# Design review: a nanobody against a Bacteroidota MoxR-like ATPase

The target is a MoxR-like ATPase from Bacteroidota, possibly a single domain of it.

Target sequence: MVSKIIVEQHLLKYIAELIVATRSNRFLYLGASPRASISILKASKAFAAMAGRDFVTPEDIKRAVTPVLHHRVIVTPEREMEGVTSKQIINQIIETVEIPR

Starting nanobody, numbered sequentially along the chain: QVQLVESGGGVVQTGDSLMLSCTVSGHKFSIIAAGWFRQTPRKQREFVAAIADDEDDIIYGNSVKGRFTVSRDNAKNMVYLRMNSLKPEDTAVYFCAVIVDIEDPTNPNTIKLYWGQGTQVTVSS

Computed backbone of the complex, before any changes:
């Protein structure tokens, strides 16, 4: 398996913006730490490798975000009592954060 | 360490169905994503299907779309591939692959990709 996977700089910025968005989201009492960006990057590279590519796409990142982050954020007590899950909030963040050009 | 064992392969006839299973075992891990790949001699490994979330994030290869279904059972750490309407062209060694998050007190951000040993599927005409 080729171990060298290319990641464009704008996609690294995208991952960082996703992490920042979790830390500013009003439904999250605790957002993801900056260290979680490393986990997303590694998972994104693994998705690319599974697809037979030597480069990461925005879709690889989008696929990696929820499974990596959903247990690394804490929903506010108010929203948790309303049945709002961390997965729902993270999916909304993915829908709203624009991929940098 | 995480180990993957595929099962369910065998010899079947054109038009038959078959279900492959992948058992994922190890100490303190979670499955981020799982996938199935296949290979014949002298060809590069072909992507078959992947699942990142339970039912919501599934990808199929073009040659199997509509015929194959990937699923996972998180309680059992199992990954499945149901193959319907099998064709001779589906003959291959099928490999399970998983991306896992391994809990390590000394390195809490360990993401790794594991591959199984493969299971043979042969479809007779």
């Amino acid at each position: 398996m080729v171990s060298k996977i290319i990641v464009e700089q704008h996609l690294l910025k995208y991952i960082a913006e996703l992490i920042v968005a979790t830390r500013s989201n009003r439904f999250l009492y605790l957002g993801a730490s900056p260290r979680a960006s490393i986990s997303i990057l590694k998972a994104s590279k693994a998705f690319a490798a599974m697809a037979g590519r030597d480069f990461v796409t925005p879709e690889d990142i989008k696929r990696a975000v929820t499974p990596v982050l959903h247990h690394r954020v804490i929903v506010t007590p108010e929203r948790e009592m309303e049945g709002v899950t961390s997965k729902q909030i993270i999916n909304q963040i993915i829908e709203t954060v624009e991929i940098p050009r | 360490q995480v180990q993957l064992v595929e099962s369910g392969g065998g010899v079947v006839q054109t038009g038959d169905s078959l279900m492959l299973s992948c058992t994922v075992s190890g100490h303190k891990f979670s499955i981020i994503a799982a996938g199935w790949f296949r290979q014949t001699p002298r060809k590069q490994r072909e992507f078959v299907a992947a699942i990142a979330d339970d039912e919501d994030d599934i990808i199929y290869g073009n040659s199997v779309k509509g015929r194959f279904t990937v699923s996972r059972d998180n309680a059992k750490n199992m990954v499945y591939l149901r193959m319907n309407s099998l064709k001779p062209e589906d003959t291959a060694v099928y490999f399970c692959a998983v991306i896992v998050d391994i809990e390590d007190p000394t390195n809490p951000n360990t993401i790794k990709l594991y591959w199984g040993q493969g299971t043979q599927v042969t479809v007779s005409s």

All structures and binding effects here are computed rather than measured, and may be mistaken.

## Round 1: positions 57 and 59

Together, p.Asp57Asn and p.Ile59Ala probably impair binding, according to the prediction. They remove a negative charge and a branched hydrophobic side chain from CDR2. Neither this variant nor the starting design can be placed reliably on the target, so contacts cannot explain the difference. The starting design remains the running best.

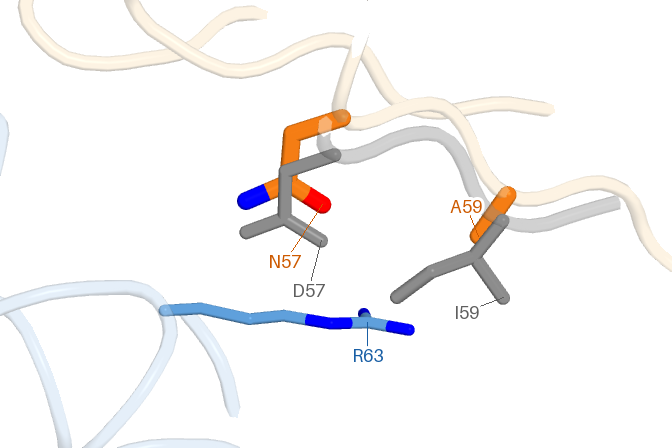
The p.Asp57Asn and p.Ile59Ala sites with target Arg63, showing old side chains in gray, new ones in orange and the target residue in blue. These views use one predicted model apiece and draw its polar contacts as dashes; the text goes by what most predictions agree on, which may be fewer bonds.

## Round 2: positions 101 and 109

From what the model says, p.Asp101Glu with p.Asn109Asp likely enhances binding. A credible pose now appears, in which CDR3 residue Glu101 forms a salt bridge with target Arg72 and Asp109 makes a backbone hydrogen bond to target Lys42. A longer acid and an extra negative charge plausibly suit this basic patch, though neither mutation can be credited alone. Both are carried forward.

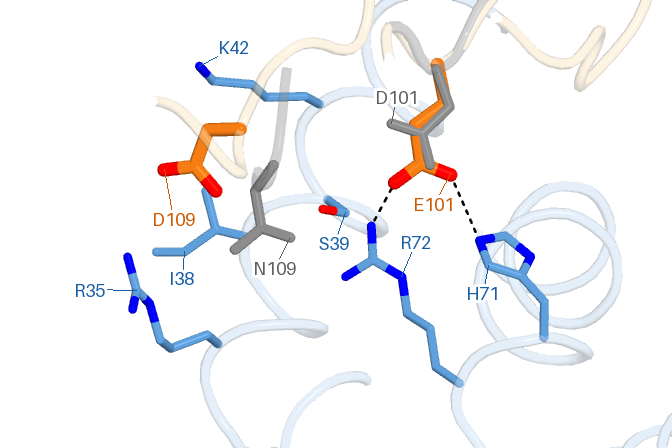
The p.Asp101Glu and p.Asn109Asp sites with target Arg35, Ser39, Lys42, His71 and Arg72.

## Round 3: position 99

The p.Ile99Val variant's predicted engagement with the target fades. In the running best, CDR3 residue Ile99 rests against target Ala46, Phe47 and Met50, a hydrophobic stretch of helix. With valine, the pose becomes uncertain. Valine is one carbon smaller and may fill this patch less well. Ile99 stays.

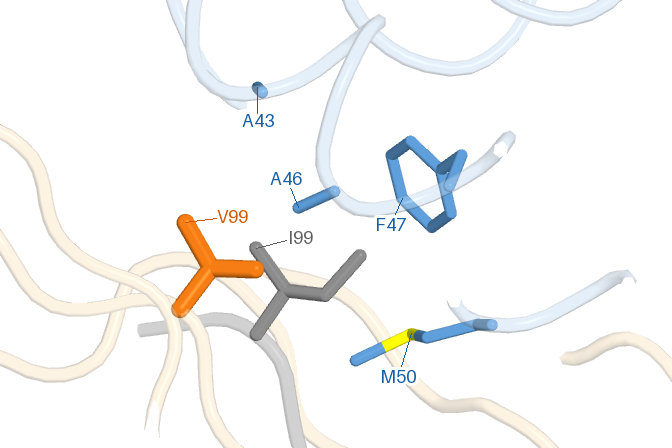
The p.Ile99Val site with target Ala43, Ala46, Phe47 and Met50.

## Round 4: positions 33 and 99

As a result of p.Ala33Met and p.Ile99Val, some predicted affinity is lost. Ala33 in CDR1 shares target Phe47 with Ile99, and the double variant has no dependable pose. Valine is already unfavorable by itself, so this shows only that Met33 fails to rescue it. Neither mutation is kept.

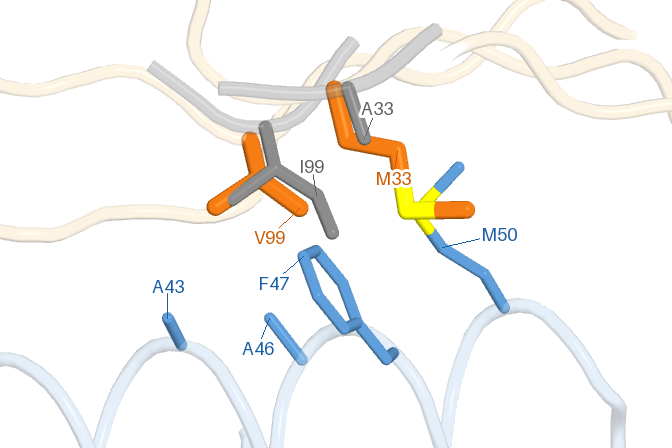
The p.Ala33Met and p.Ile99Val sites with target Ala43, Ala46, Phe47 and Met50.

## Round 5: position 101

With p.Glu101Asn, binding to the target drops, per the model. The glutamate that pairs with target Arg72 becomes a shorter, neutral amide, and the binder's placement is no longer clear. Charge, reach or both may matter here. The running best keeps Glu101.

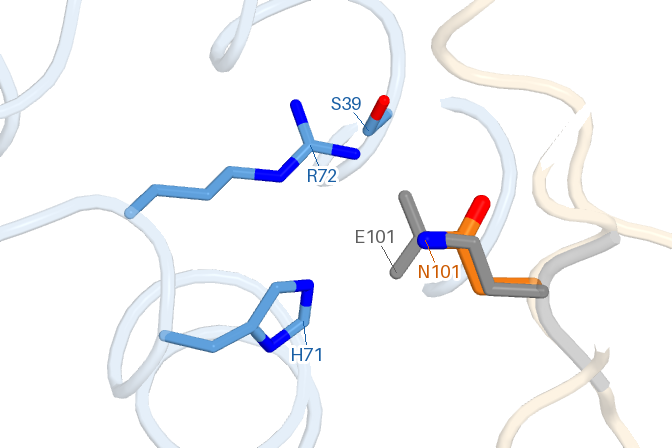
The p.Glu101Asn variant laid onto the earlier pose, with target Ser39, His71 and Arg72.

## Round 6: positions 57 and 99

Combining p.Asp57Glu and p.Ile99Val is predicted to impair binding severely. Beforehand, Asp57 only grazes target Arg63 while Ile99 covers the hydrophobic patch; afterward, no reliable pose remains. The loss exceeds that from valine alone, hinting that the longer acid adds a cost, though the contacts do not show why. Both are discarded.

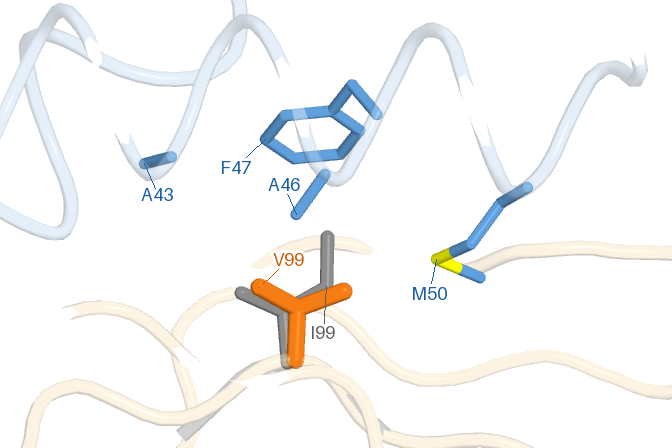
The p.Ile99Val site laid onto the earlier pose, with target Ala43, Ala46, Phe47 and Met50.

## Round 7: position 108

From what the model says, p.Pro108Asp likely has little effect on binding. Pro108 in CDR3 skims target Arg35, whereas aspartate makes backbone hydrogen bonds to target Ser39 and Arg72.

The pose also shifts. Binder Phe47 gains contact with target Ala51 and Gly52, and Glu101 trades its salt bridge to target Arg72 for contact with target Pro67. Binder Ile59 and Ile111 leave target Arg63 and Lys42, respectively. Gains and losses appear to cancel, and Pro108 stays.

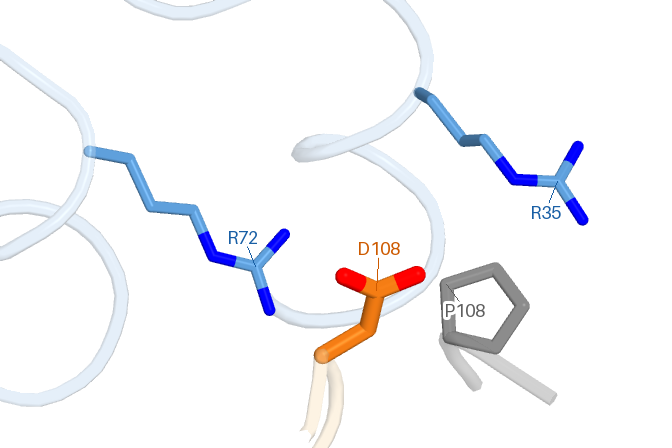
The p.Pro108Asp site with target Arg35 and Arg72.

## Round 8: positions 97 and 113

With p.Ala97Met and p.Leu113Phe, modelled engagement with the target fades sharply. Both CDR3 positions face target Met50, which Ala97 brushes and Leu113 leans against. The variant cannot be placed with confidence. Enlarging both side chains at once may crowd that spot, but their effects are not separated here. Neither is kept.

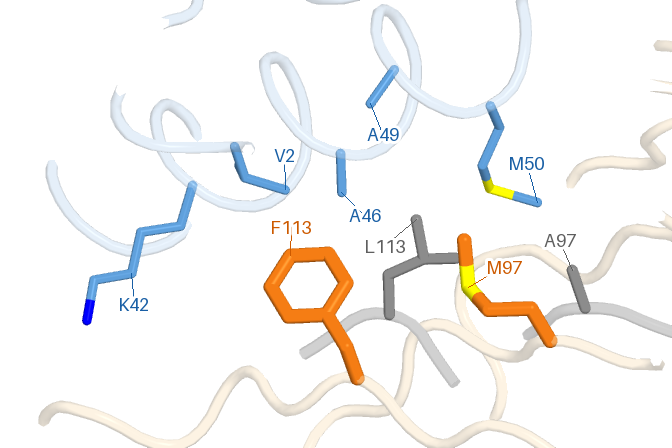
The p.Ala97Met and p.Leu113Phe sites with target Val2, Ala46, Ala49 and Met50.

## Round 9: position 97

As a result of p.Ala97Val, predicted affinity is essentially neither gained nor lost. Valine turns a marginal contact with target Met50 into fuller packing. There seems to be room for a slightly larger hydrophobic group, but no clear reward for it. The running best retains Ala97.

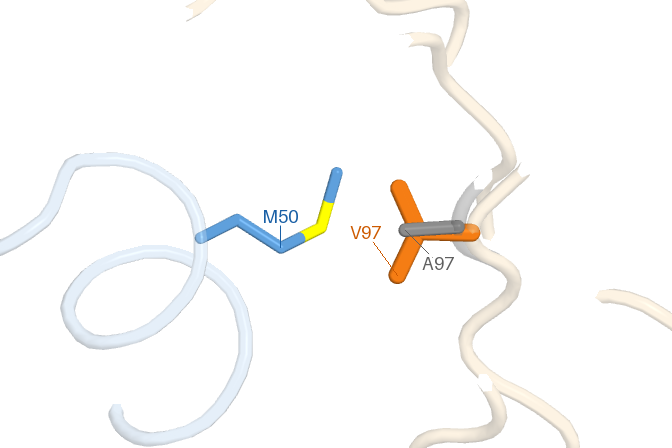
The p.Ala97Val site with target Met50.

## Round 10: position 52

With p.Ala52Met, binding to the target rises greatly, per the model. Alanine at this CDR2 position hardly reaches target Phe47, while methionine lies against target Phe47, Met50, Ala51 and Arg63. Its long, flexible side chain probably fills hydrophobic space that alanine leaves empty.

The pose shifts, bringing binder Phe47 onto target Ala51 and Gly52, and binder Ala50 onto target Met50. Binder Ala33 leaves target Phe47, Ile59 leaves target Arg63, and Glu101 loses its salt bridge to target Arg72, so those contacts appear dispensable. Met52 joins Glu101 and Asp109 in the running best.

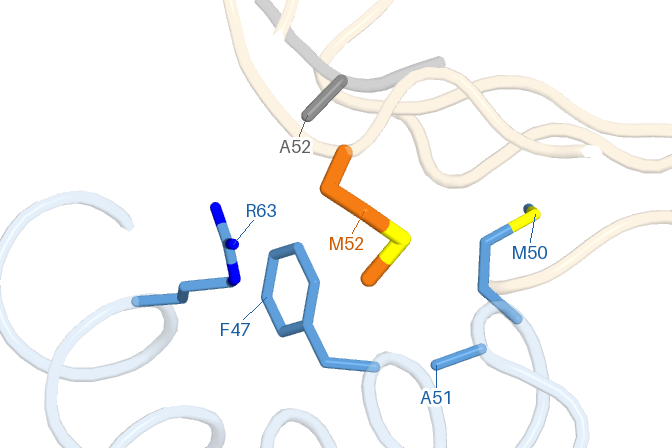
The p.Ala52Met site, with the old binder laid onto the new pose beside target Phe47, Met50, Ala51 and Arg63.

## Round 11: position 109

In the prediction, p.Asp109Tyr probably impairs binding. Asp109 now has a hydrogen bond to target Ser39 and a salt bridge to target Lys42. Tyrosine gives up both to lie against target His71, and binder Pro108 loses its backbone hydrogen bond to target Arg72. A bulky neutral ring seems a poor substitute for an acid here. Asp109 stays.

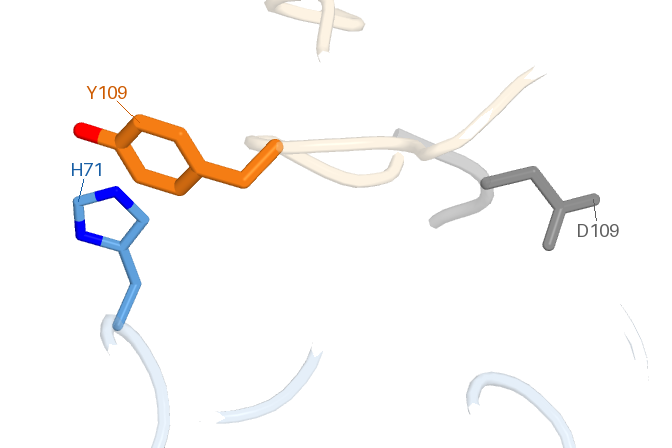
The p.Asp109Tyr site, with the old binder laid onto the new pose beside target His71.

## Round 12: position 111

From what the model says, p.Ile111Thr likely diminishes binding a great deal. Ile111 in CDR3 nestles among target Ala43, Pro67 and Val68, and with threonine no trustworthy pose is found. Threonine keeps the branching but is smaller and carries a hydroxyl, which probably suits this nonpolar site poorly. Ile111 is retained.

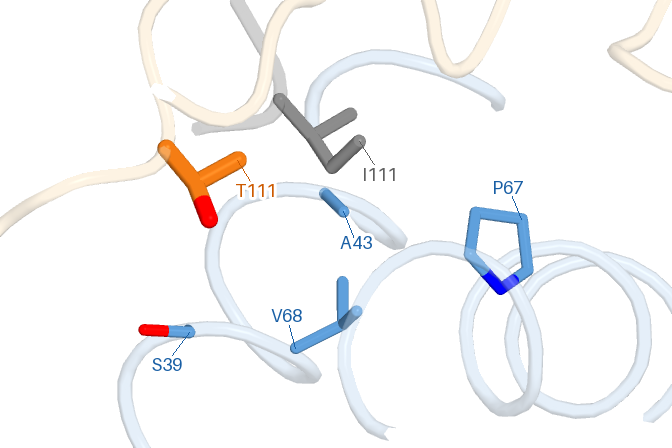
The p.Ile111Thr site with target Ser39, Ala43, Pro67 and Val68.

## Round 13: position 99

The p.Ile99Tyr variant's engagement with the target is expected to fade markedly. Isoleucine's packing against target Ala46, Phe47 and Met50 gives way to an uncertain pose. Since both the smaller valine and the larger tyrosine fare worse, the site appears to demand a close match in size and shape. Ile99 stays.

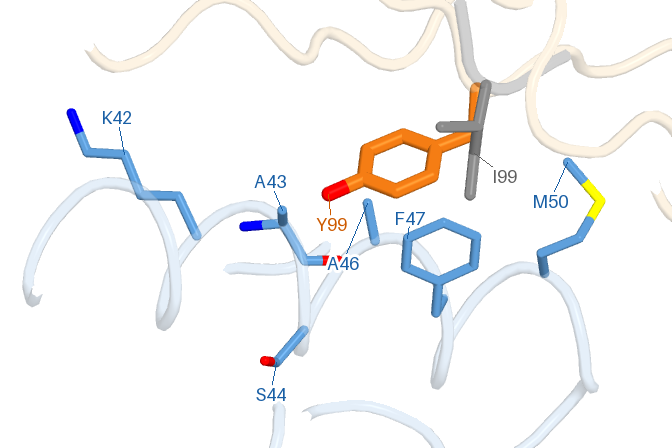
The p.Ile99Tyr variant laid onto the earlier pose, with target Lys42, Ala43, Ala46, Phe47 and Met50.

## Round 14: position 113

As a result of p.Leu113Phe, computed affinity is about unchanged. Leucine contacts target Ala46, and phenylalanine extends to target Ala49 and Met50 as well, without evident benefit. This tolerance casts suspicion on Met97, or the combination, in round 8, although that variant lacks Met52. Leu113 remains in the running best.

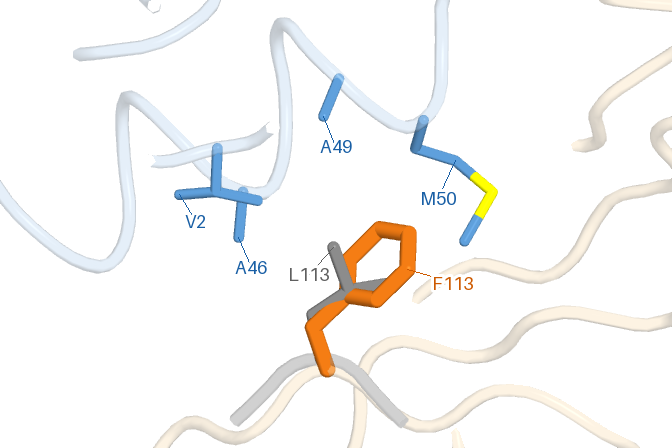
The p.Leu113Phe site with target Val2, Ala46, Ala49 and Met50.

## Round 15: positions 57 and 111

With p.Asp57Gly and p.Ile111Pro, binding drops steeply, per the model. Asp57 forms a salt bridge with target Arg63 in the running best, whereas glycine makes no lasting contact. Proline at 111 keeps target Ala43 and adds Ser39, but loses Pro67 and Val68. Binder Asp109 also loses its hydrogen bond to target Ser39, while Ala33 regains target Phe47. The missing charge, the reduced packing or both could be responsible. Neither mutation is kept.

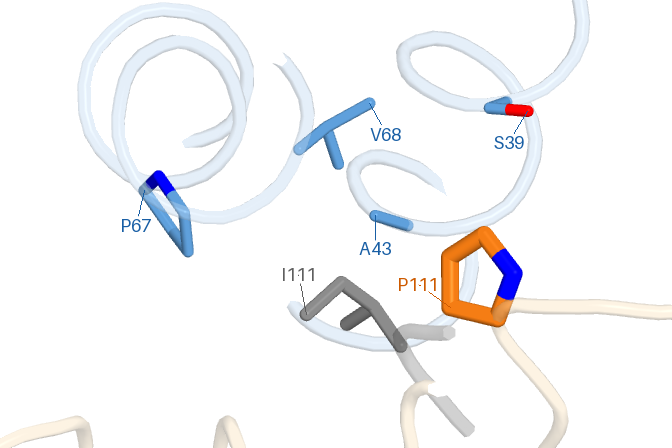
The p.Ile111Pro site with target Ser39, Ala43, Pro67 and Val68.

## Round 16: positions 52 and 99

Together, p.Met52Phe and p.Ile99Val are predicted to impair binding. Both new side chains touch the same target residues as before, and Ala33 regains target Phe47. However, binder Asp53 loses its salt bridge to target Arg63, and binder Asp57 comes close to the like charge of target Glu59. Given valine's earlier cost, phenylalanine's share is unclear. The running best is unchanged.

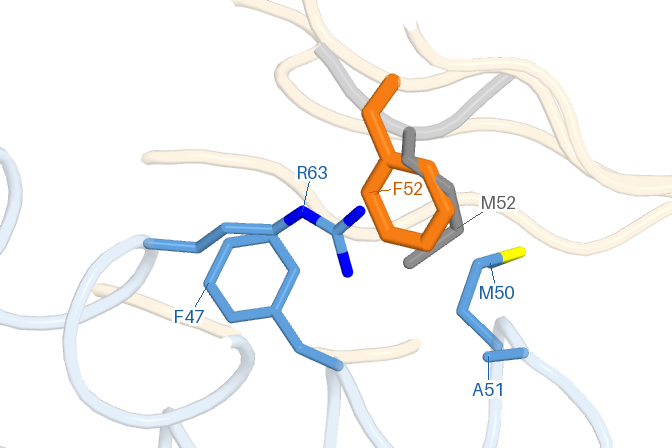
The p.Met52Phe site with target Phe47, Met50, Ala51 and Arg63.

## Round 17: position 52

From what the model says, p.Met52Tyr likely diminishes binding severely. Tyrosine still contacts target Phe47 and Arg63 and adds a hydrogen bond to the former's backbone, but loses target Met50 and Ala51. Although Ala33 regains target Phe47, the links from Asp53 to target Arg63 and from Asp109 to target Ser39 disappear. A rigid ring probably follows this surface less well than methionine, which stays.

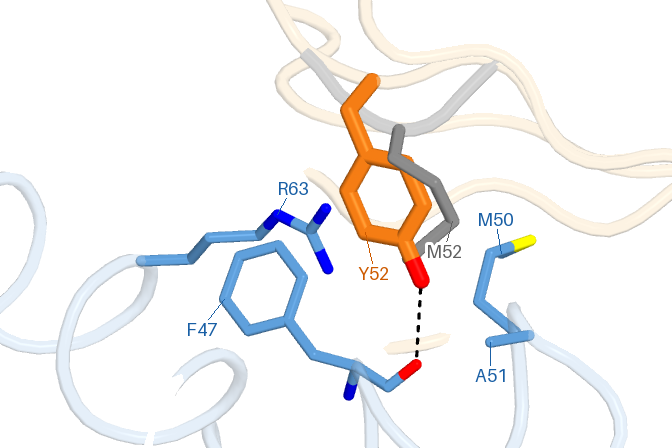
The p.Met52Tyr site with target Phe47, Met50, Ala51 and Arg63.

## Round 18: position 109

The p.Asp109Glu variant's modelled engagement remains roughly steady. Aspartate's bonds to target Ser39 and Lys42 give way to a glancing contact with that lysine, so the contacts do not explain the tolerance. Set beside the tyrosine result, this suggests that negative charge matters more than exact geometry. Asp109 is retained.

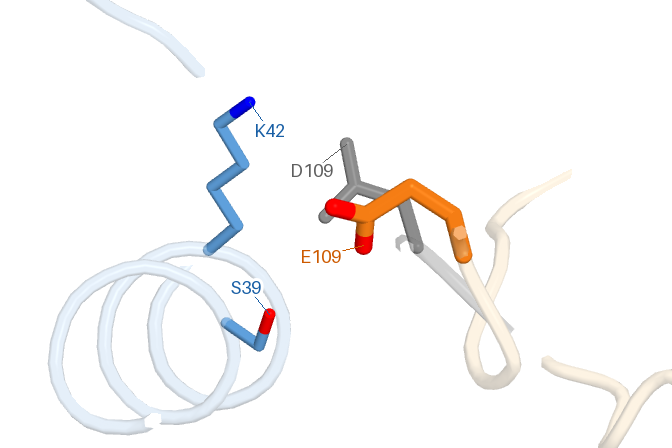
The p.Asp109Glu site with target Ser39 and Lys42.

## Round 19: position 59

As a result of p.Ile59Pro, much predicted affinity is lost. Proline sits more fully against target Ala51 than isoleucine does, and Ala33 regains target Phe47. Yet the salt bridges from Asp53 to target Arg63 and from Asp109 to target Lys42 both break. Proline restricts the backbone and lacks an amide hydrogen, so it may distort CDR2 and alter how the binder sits. Ile59 stays.

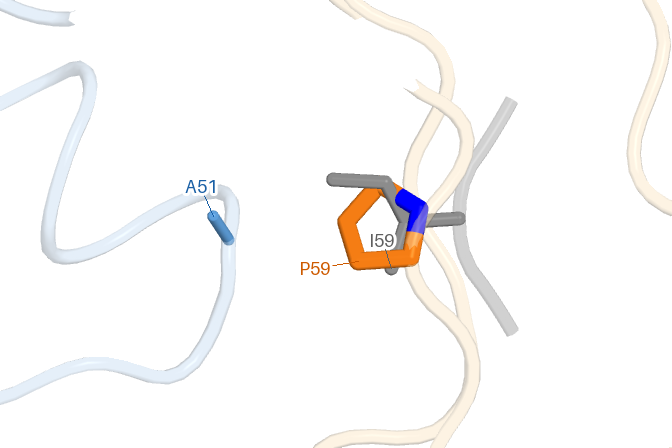
The p.Ile59Pro site with target Ala51.

## The overall best design

The best design comes from round 10 and carries p.Ala52Met, p.Asp101Glu and p.Asn109Asp. It is predicted to bind far better than the starting nanobody, with a confidently modelled interface.

Final sequence: QVQLVESGGGVVQTGDSLMLSCTVSGHKFSIIAAGWFRQTPRKQREFVAAIMDDEDDIIYGNSVKGRFTVSRDNAKNMVYLRMNSLKPEDTAVYFCAVIVEIEDPTNPDTIKLYWGQGTQVTVSS

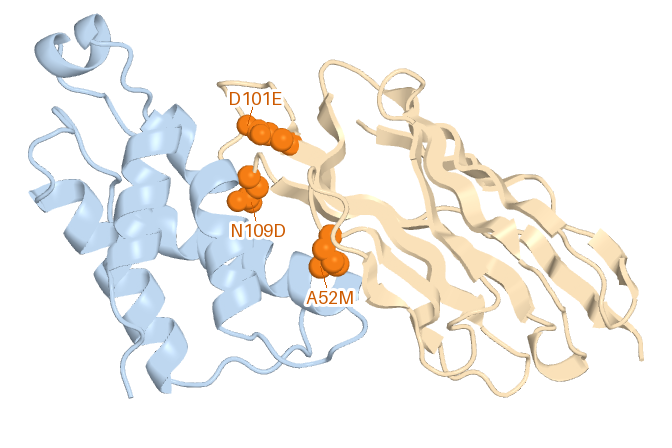
The whole final complex, with the target in pale blue, the binder in pale orange and the side chains that differ from the start as orange spheres.

## What this target wants from a binder

The predictions favor closely fitted, nonaromatic hydrophobic side chains at three binder positions. Flexible Met52 covers target Phe47, Met50, Ala51 and Arg63; Ile99 fits target Ala46, Phe47 and Met50; and Ile111 spans target Ala43, Pro67 and Val68. Binder Ile32, Ala50 and Leu113, with framework Phe37 and Phe47, extend this surface, though of these only position 113 has been varied.

Around that core, the predictions favor acids facing the target's basic and polar residues. Binder Asp53 and Asp57 pair with target Arg63, Glu101 hydrogen-bonds to target His70, and Asp109 engages target Ser39 and Lys42, with glutamate serving about equally at 109. Binder Pro108 adds a backbone hydrogen bond to target Arg72.

The same predictions argue against valine or tyrosine at 99, threonine at 111, tyrosine at 52 or 109, asparagine at 101 and proline at 59. Extra contacts from Val97, Asp108 or Phe113 are tolerated but bring no clear gain, so preserving the core's fit and the surrounding charges appears to matter more than adding contacts.